Side-chain changes in a minibinder for a plasmid stabilization system protein

The target is a plasmid stabilization system protein from Cyanobacteriota, and the sequence used may represent one domain of it. The site spans a strand near its N terminus and adjoining helical surfaces, which mix hydrophobic and charged side chains.

Target sequence: MSYSVEFTLDATAEIEALTPTIQERILRKVRWLLDNFEQVNHQALSANLSGLFKLRVGDYRVIYSFVITEKRIIIHKVGHRSSIYS

Starting minibinder, 91 residues: SDDAVLGPILEKGALLEELKKEYKAAGDVPAMKKVLKKVLKAKKEIKEILKKGMSKDVRKKGEAVLRGISQLVLTIKGNFAYDKEQIALAQ

The predicted pose of the binder on its target:
């Protein structure tokens, strides 16, 4: 059984604010992440034990977490690399 | 205030579940596009309902429905962008 994805309301709004071309690139890469989840070298956002990871899509970043036992990925934030990190 | 919005919210929740099933059953790109069109219409409608006044509990139900609808929109768009062939094979 493959992994499922959930987008937070914040992530949904952030994706919807992007041009259609950028939306497609991001959503395609998220779909790729689902299909390849166990093979990906997940890049931790920081060493602070937040459980957050980043996915790079050109100049954009997707911040996600996951629950392995539920095979579920949660997309928390999407934005340009210059402004995404808080 | 709640009387005017709770029923419509629950109807959109039921519609969301029906559209999820219709999407899973979609056998080709035209069928998937037809589902996407229906989901986008439902999204517009639930957003209009949520502009109205309601109790916190009813708003929470409506926001959960909006979240589910929005999730389905992004799933369908992602599948179009990634590999439409996989959607056809998932039947």
């Amino acid at each position: 059984m493959s992994y499922s994805v959930e987008f937070t309301l914040d992530a949904t709004a952030e994706i919807e604010a992007l041009t259609p071309t950028i939306q497609e690139r991001i959503l395609r890469k998220v779909r790729w992440l689902l299909d390849n989840f166990e093979q990906v070298n997940h890049q931790a956002l920081s060493a602070n034990l937040s459980g957050l990871f980043k996915l790079r899509v050109g100049d954009y970043r997707v911040i996600y977490s996951f629950v392995i036992t539920e095979k579920r990925i949660i997309i928390h934030k999407v934005g340009h690399r210059s402004s995404i990190y808080s | 205030s709640d009387d005017a919005v709770l029923g419509p919210i629950l109807e959109k929740g039921a519609l969301l579940e029906e559209l999820k099933k219709e999407y899973k059953a979609a056998g080709d790109v035209p069928a998937m596009k037809k589902v996407l069109k229906k989901v986008l219409k439902a999204k517009k409608e639930i957003k209009e309902i949520l502009k109205k006044g309601m109790s916190k509990d009813v708003r929470k139900k409506g926001e959960a429905v909006l979240r589910g609808i929005s999730q389905l929109v992004l799933t369908i768009k992602g599948n179009f962008a990634y590999d439409k062939e996989q959607i056809a094979l998932a039947q």

All structures and effects on binding described here are predicted by computation, and none has been measured. The binder meets the target mainly through its third helix. Each round changes the best design so far and is compared with it, and changes carry forward only when the variant ranks higher.

Round 1 makes the change G78→D, and the variant ranks far lower. Binder G78, on the third helix, only grazes target L27, R28 and R31, and with aspartate there the complex cannot be modelled reliably. Glycine has no side chain, so a likely reading is that the helix lies too close to the target here to accept one.

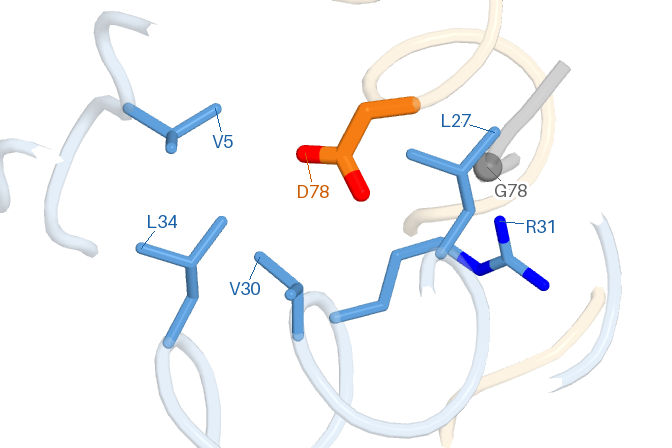
G78→D near target L27, V30 and R31, with the old residue in gray, the new one in orange and target residues in blue. In every panel, a dashed line is a polar contact in that particular model; the text counts only contacts that most of the models share.

In round 2, Q71→F and Q86→H together give a much poorer predicted binder. Binder Q71 hydrogen-bonds to the backbone of target V5 and F7, whereas binder Q86 has no lasting contact. The variant finds no dependable binding position. Phenylalanine cannot form those bonds, which makes it the likelier cause, although neither change is tested alone.

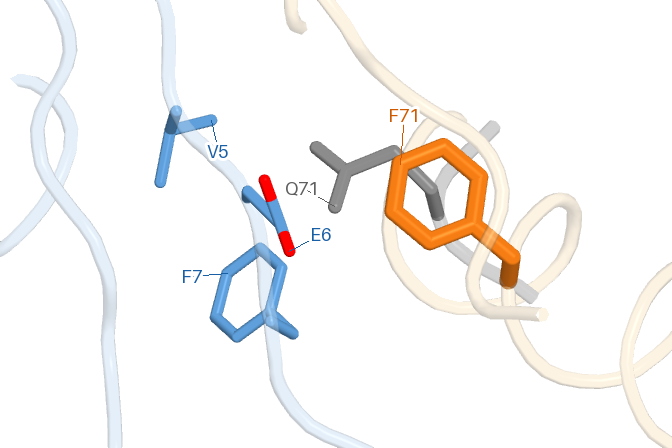
Q71→F beside target V5, E6 and F7.

With L74→E in round 3, the design ranks far lower. Binder L74 sits among target F7, T12, I15 and L27, a largely hydrophobic patch. Burying a carboxylate there would be costly, which probably explains why the variant's placement becomes uncertain.

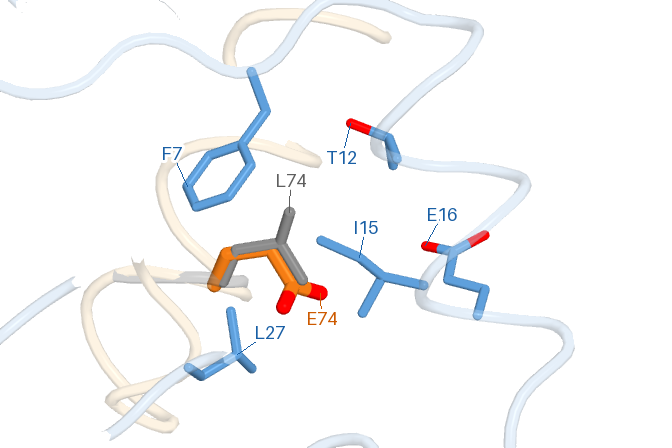
L74→E, laid onto the earlier design's pose, among target F7, T12, I15, E16 and L27.

Round 4 introduces R67→H, which yields a much better predicted binder and is carried forward. Both side chains rest against target L9, but histidine also hydrogen-bonds to the backbone of target F7. Elsewhere, binder K84 gains a salt bridge to target E24, and binder Q71 loses its bond to target V5. The compact ring seems to hold a polar atom at a suitable distance from the strand.

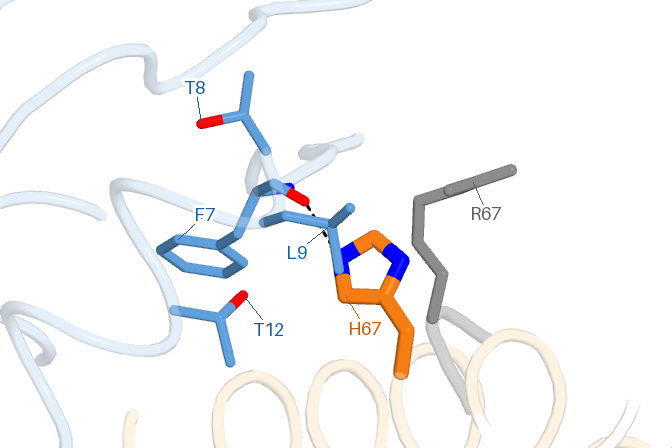
R67→H beside target F7, T8, L9 and T12.

H67→N, in round 5, ranks lower. Asparagine still touches target L9 but lacks the bond to target F7, supporting the view that this bond matters. A salt bridge also forms between binder D83 and target R31, while that between binder K84 and target E24 disappears.

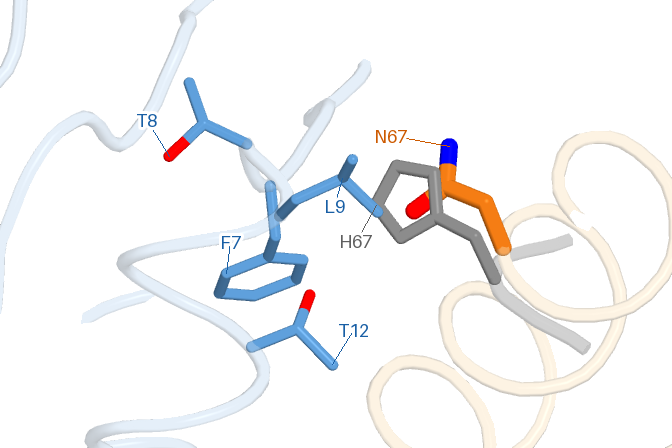
H67→N beside target F7, T8, L9 and T12.

Round 6 tests A81→I, and the result is a much poorer predicted binder. Binder A81 lies against target E24 and R28, whereas the isoleucine variant has no reliable pose. Isoleucine branches next to the backbone and may fit this helical position badly.

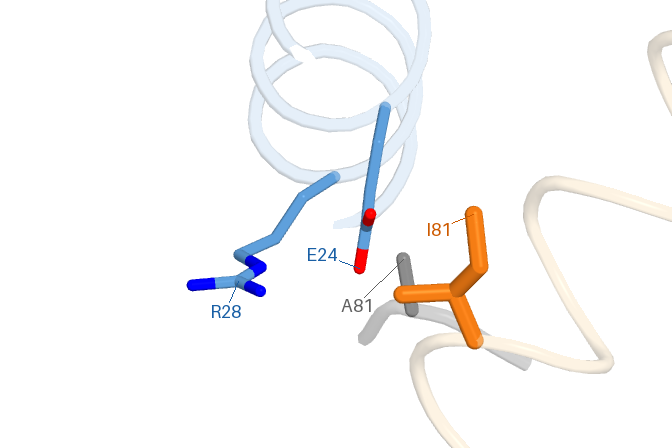
A81→I near target E24 and R28.

In round 7, E85→L ranks lower. Leucine keeps contact with target R28 but cannot replace the glutamate's salt bridge to it. New contacts, from binder H67 to target T8 and from binder D83 to target R31, apparently do not compensate.

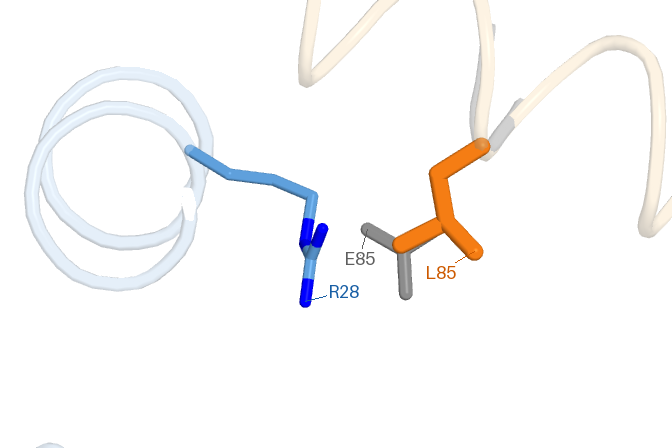
E85→L next to target R28.

Round 8 pairs Y82→Q with E85→W and ranks far lower. Binder Y82 spreads across target R28, R31, W32 and D35. Glutamine retains its hydrogen bond to D35 and its contact with R31, but no longer reaches R28 or W32. Tryptophan at 85 gives up the salt bridge and makes no consistent contact, so both changes may contribute.

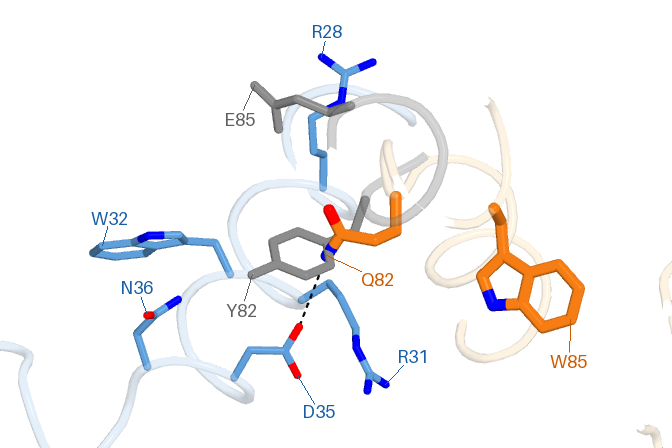
Y82→Q and E85→W with target R28, R31, W32, D35 and N36.

A81→Y, in round 9, leaves the ranking essentially unchanged and is not kept. Tyrosine adds contact with target L27, and binder H67 gains contacts at target T8 and L9, but binder K84 loses its salt bridge. Since a large ring is tolerated, size alone is unlikely to explain the isoleucine result.

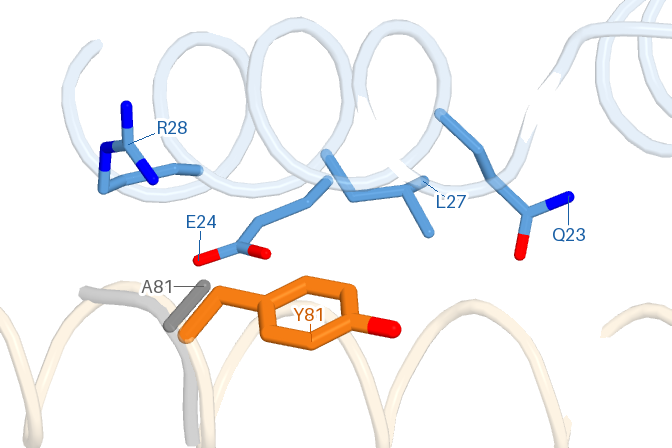
A81→Y near target Q23, E24, L27 and R28.

Round 10 combines H67→G and G78→R, producing a much poorer predicted binder. No convincing complex emerges. Glycine removes the ring that bonds to target F7, and arginine puts a long, positive side chain near target R28 and R31. Either could be responsible.

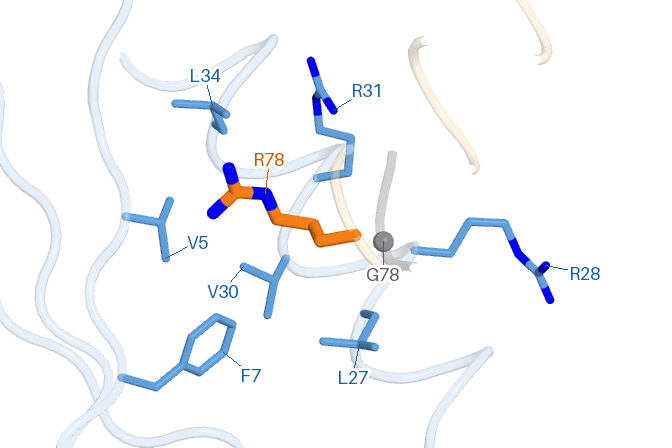
G78→R among target residues including F7, L27, R28 and R31.

Round 11 makes the single change G78→A, which ranks far lower. The binder shifts on the target, bringing the alanine against target F7, and the hydrogen bonds from binder H67 to target F7 and from binder N79 to target R31 break. That even a methyl group displaces the binder suggests there is room only for glycine.

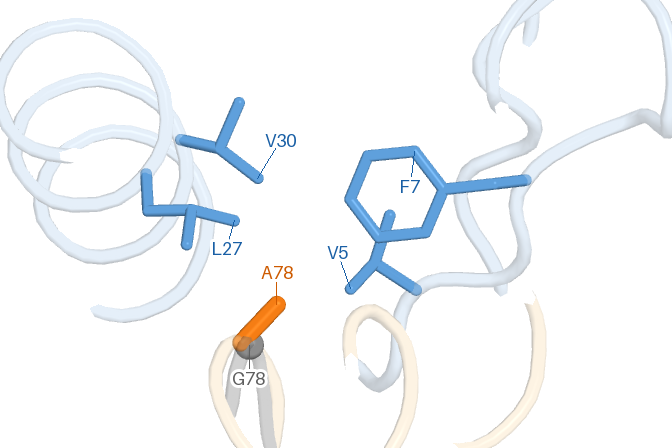
G78→A with target V5, F7, L27 and V30, the old binder laid onto the new pose.

In round 12, L74→F together with G78→A also ranks far lower. Phenylalanine covers the leucine's patch and extends to target E16, but the binder moves again, and its H67 loses hold of target F7 and L9. Because A78 alone causes a similar drop, the effect of phenylalanine remains unclear.

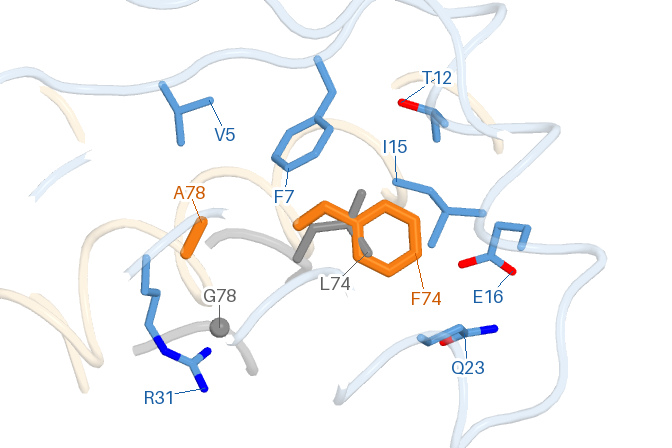
L74→F and G78→A with target residues including F7, T12, I15 and E16.

Round 13 brings A81→E and D83→K, giving a better predicted binder, and both are kept. Binder E81 touches target E24 and R28 as alanine did, despite sharing the charge of E24, and binder K83 makes no regular contact. Binder Y23 now hydrogen-bonds to target R31, and binder H67 touches target T8 and bonds to the backbone of target L9. Meanwhile, binder N79 and Y82 lose hydrogen bonds and binder K84 loses its salt bridge. These mixed effects do not assign the gain to either change.

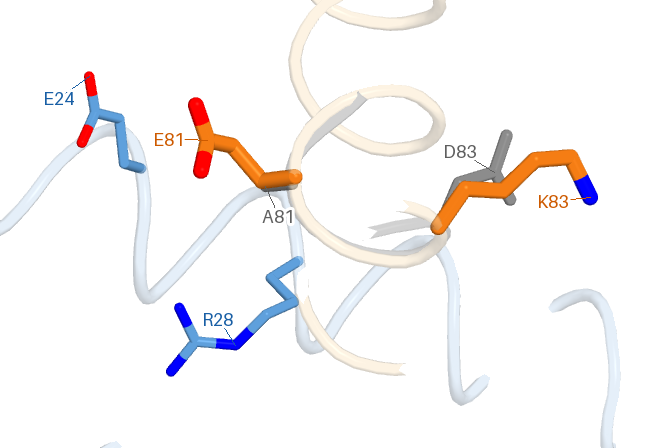
A81→E and D83→K with target E24 and R28.

With N79→W and Y82→E, round 14 ranks far lower. Position 79 touches target R31 before and after. Glutamate at 82 forms a salt bridge to R31, but leaves target R28 and W32 and approaches the negative target D35. Lost aromatic packing and charge repulsion are plausible causes, though the tryptophan may share the blame.

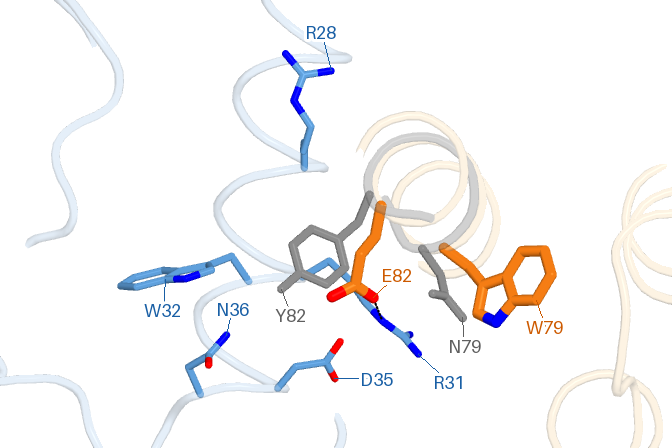
N79→W and Y82→E with target R28, R31, W32, D35 and N36.

Y82→R makes a poorer predicted binder in round 15. Arginine still reaches target R28, R31 and W32 but not D35, and binder Y23 loses its bond to target R31. The long side chain appears to replace part of the ring's packing, at the price of a positive charge beside the target's arginines.

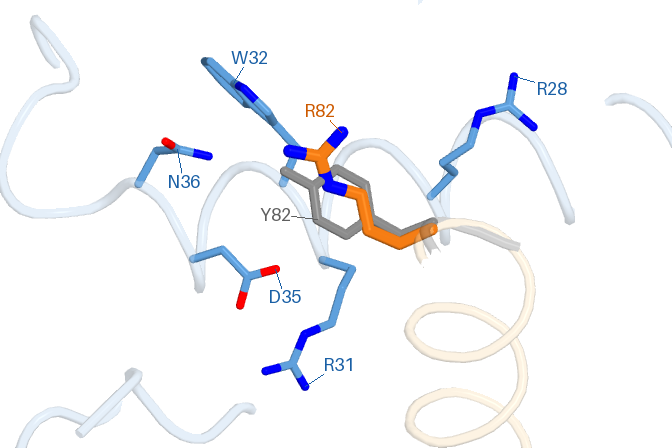
Y82→R with target R28, R31, W32, D35 and N36.

Round 16 tests F80→I, which ranks higher and is carried forward. Neither residue stays in contact with the target, and binder H67 loses its bond to the backbone of target L9. The contacts do not explain the gain.

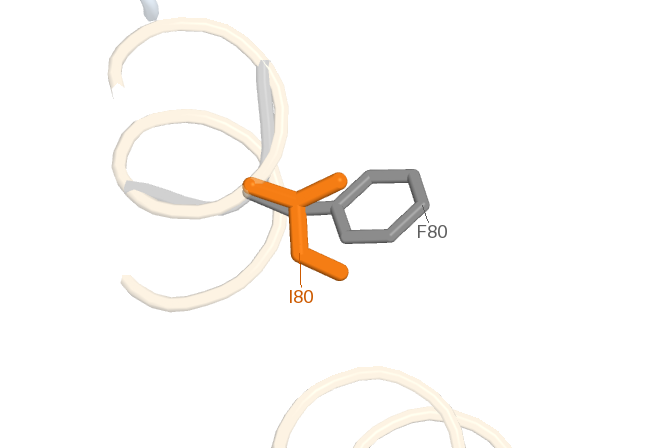
F80→I, with no target residue near enough to be drawn.

In round 17, K77→M ranks about level, so lysine stays. Methionine preserves the contact with target L27 while dropping the hydrogen bond to target Q23, which suggests that this bond is dispensable.

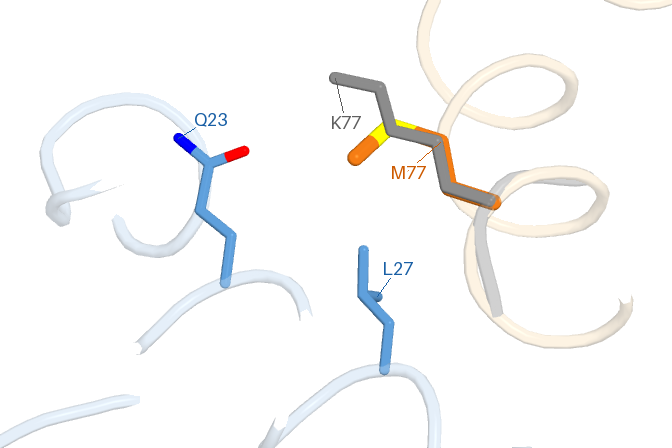
K77→M beside target Q23 and L27.

Round 18 makes the change E81→D, and the variant is a much poorer predicted binder. Aspartate has the same charge and the same target neighbours, E24 and R28, but binder K77 loses contact with target Q23 and L27. Aspartate suits helices less well than glutamate and may disturb the local geometry.

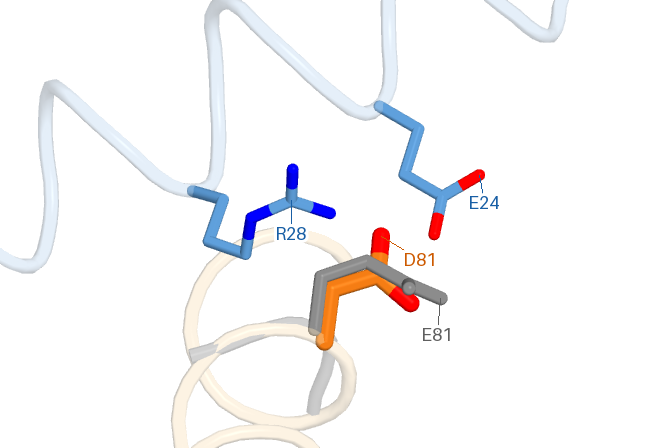
E81→D near target E24 and R28.

G13→A and T75→I, in round 19, rank far lower. Binder G13, on the first helix, has no persistent target contact, while binder T75 rests on target V5. The variant cannot be placed with confidence. Isoleucine may crowd the strand, or alanine may affect the binder's own fold, and the round does not separate the two.

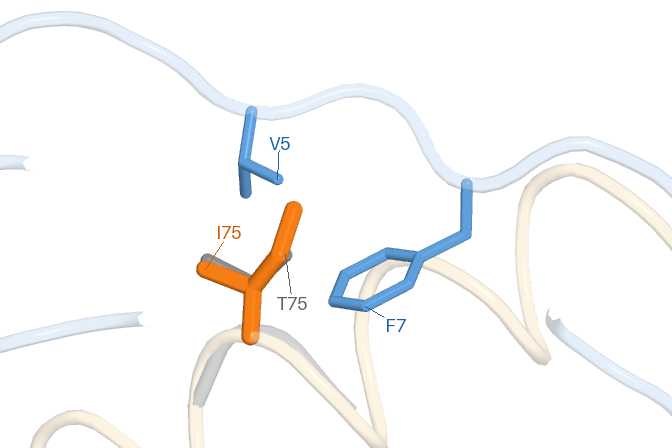
T75→I, laid onto the earlier design's pose, near target V5 and F7.

The best design overall is that of round 16. It carries R67→H, F80→I, A81→E and D83→K, ranks far higher than the start and has a confidently predicted interface.

Final sequence: SDDAVLGPILEKGALLEELKKEYKAAGDVPAMKKVLKKVLKAKKEIKEILKKGMSKDVRKKGEAVLHGISQLVLTIKGNIEYKKEQIALAQ

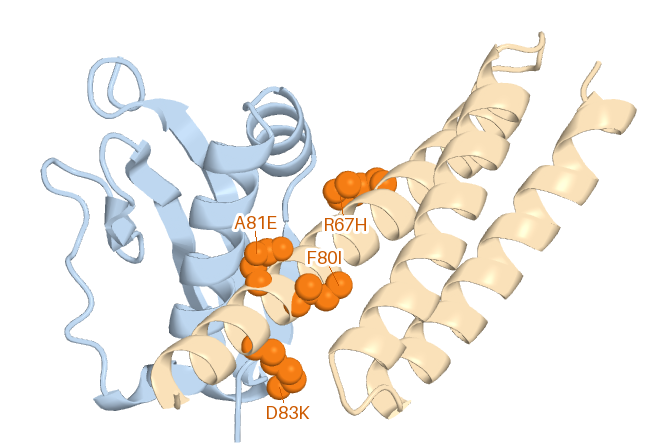
The final complex, with the target in pale blue, the binder in pale orange and side chains that differ from the start as orange spheres.

Against this target, the predictions favor a closely seated helix with polar side chains facing the strand: binder H67 and Q71 both hydrogen-bond to the backbone of target F7. In the middle, they favor a hydrophobic leucine at 74, against target F7, T12, I15 and L27, and glycine at 78. Further along, they favor tyrosine at 82, across target R28, R31, W32 and D35, and glutamate at 85 to pair with target R28. Binder position 81 accepts alanine, tyrosine or glutamate, the last ranking higher in combination with K83. Position 77 takes lysine or methionine, and isoleucine is preferred to phenylalanine at 80 for reasons the interface does not reveal.

The predictions disfavor adding a side chain at binder position 78, burying an acid at 74, placing isoleucine or aspartate at 81, and giving up the backbone bond at 67, the ring at 82 or the salt bridge at 85. Phenylalanine at 71 and isoleucine at 75 also warrant caution, although each appears only alongside another change.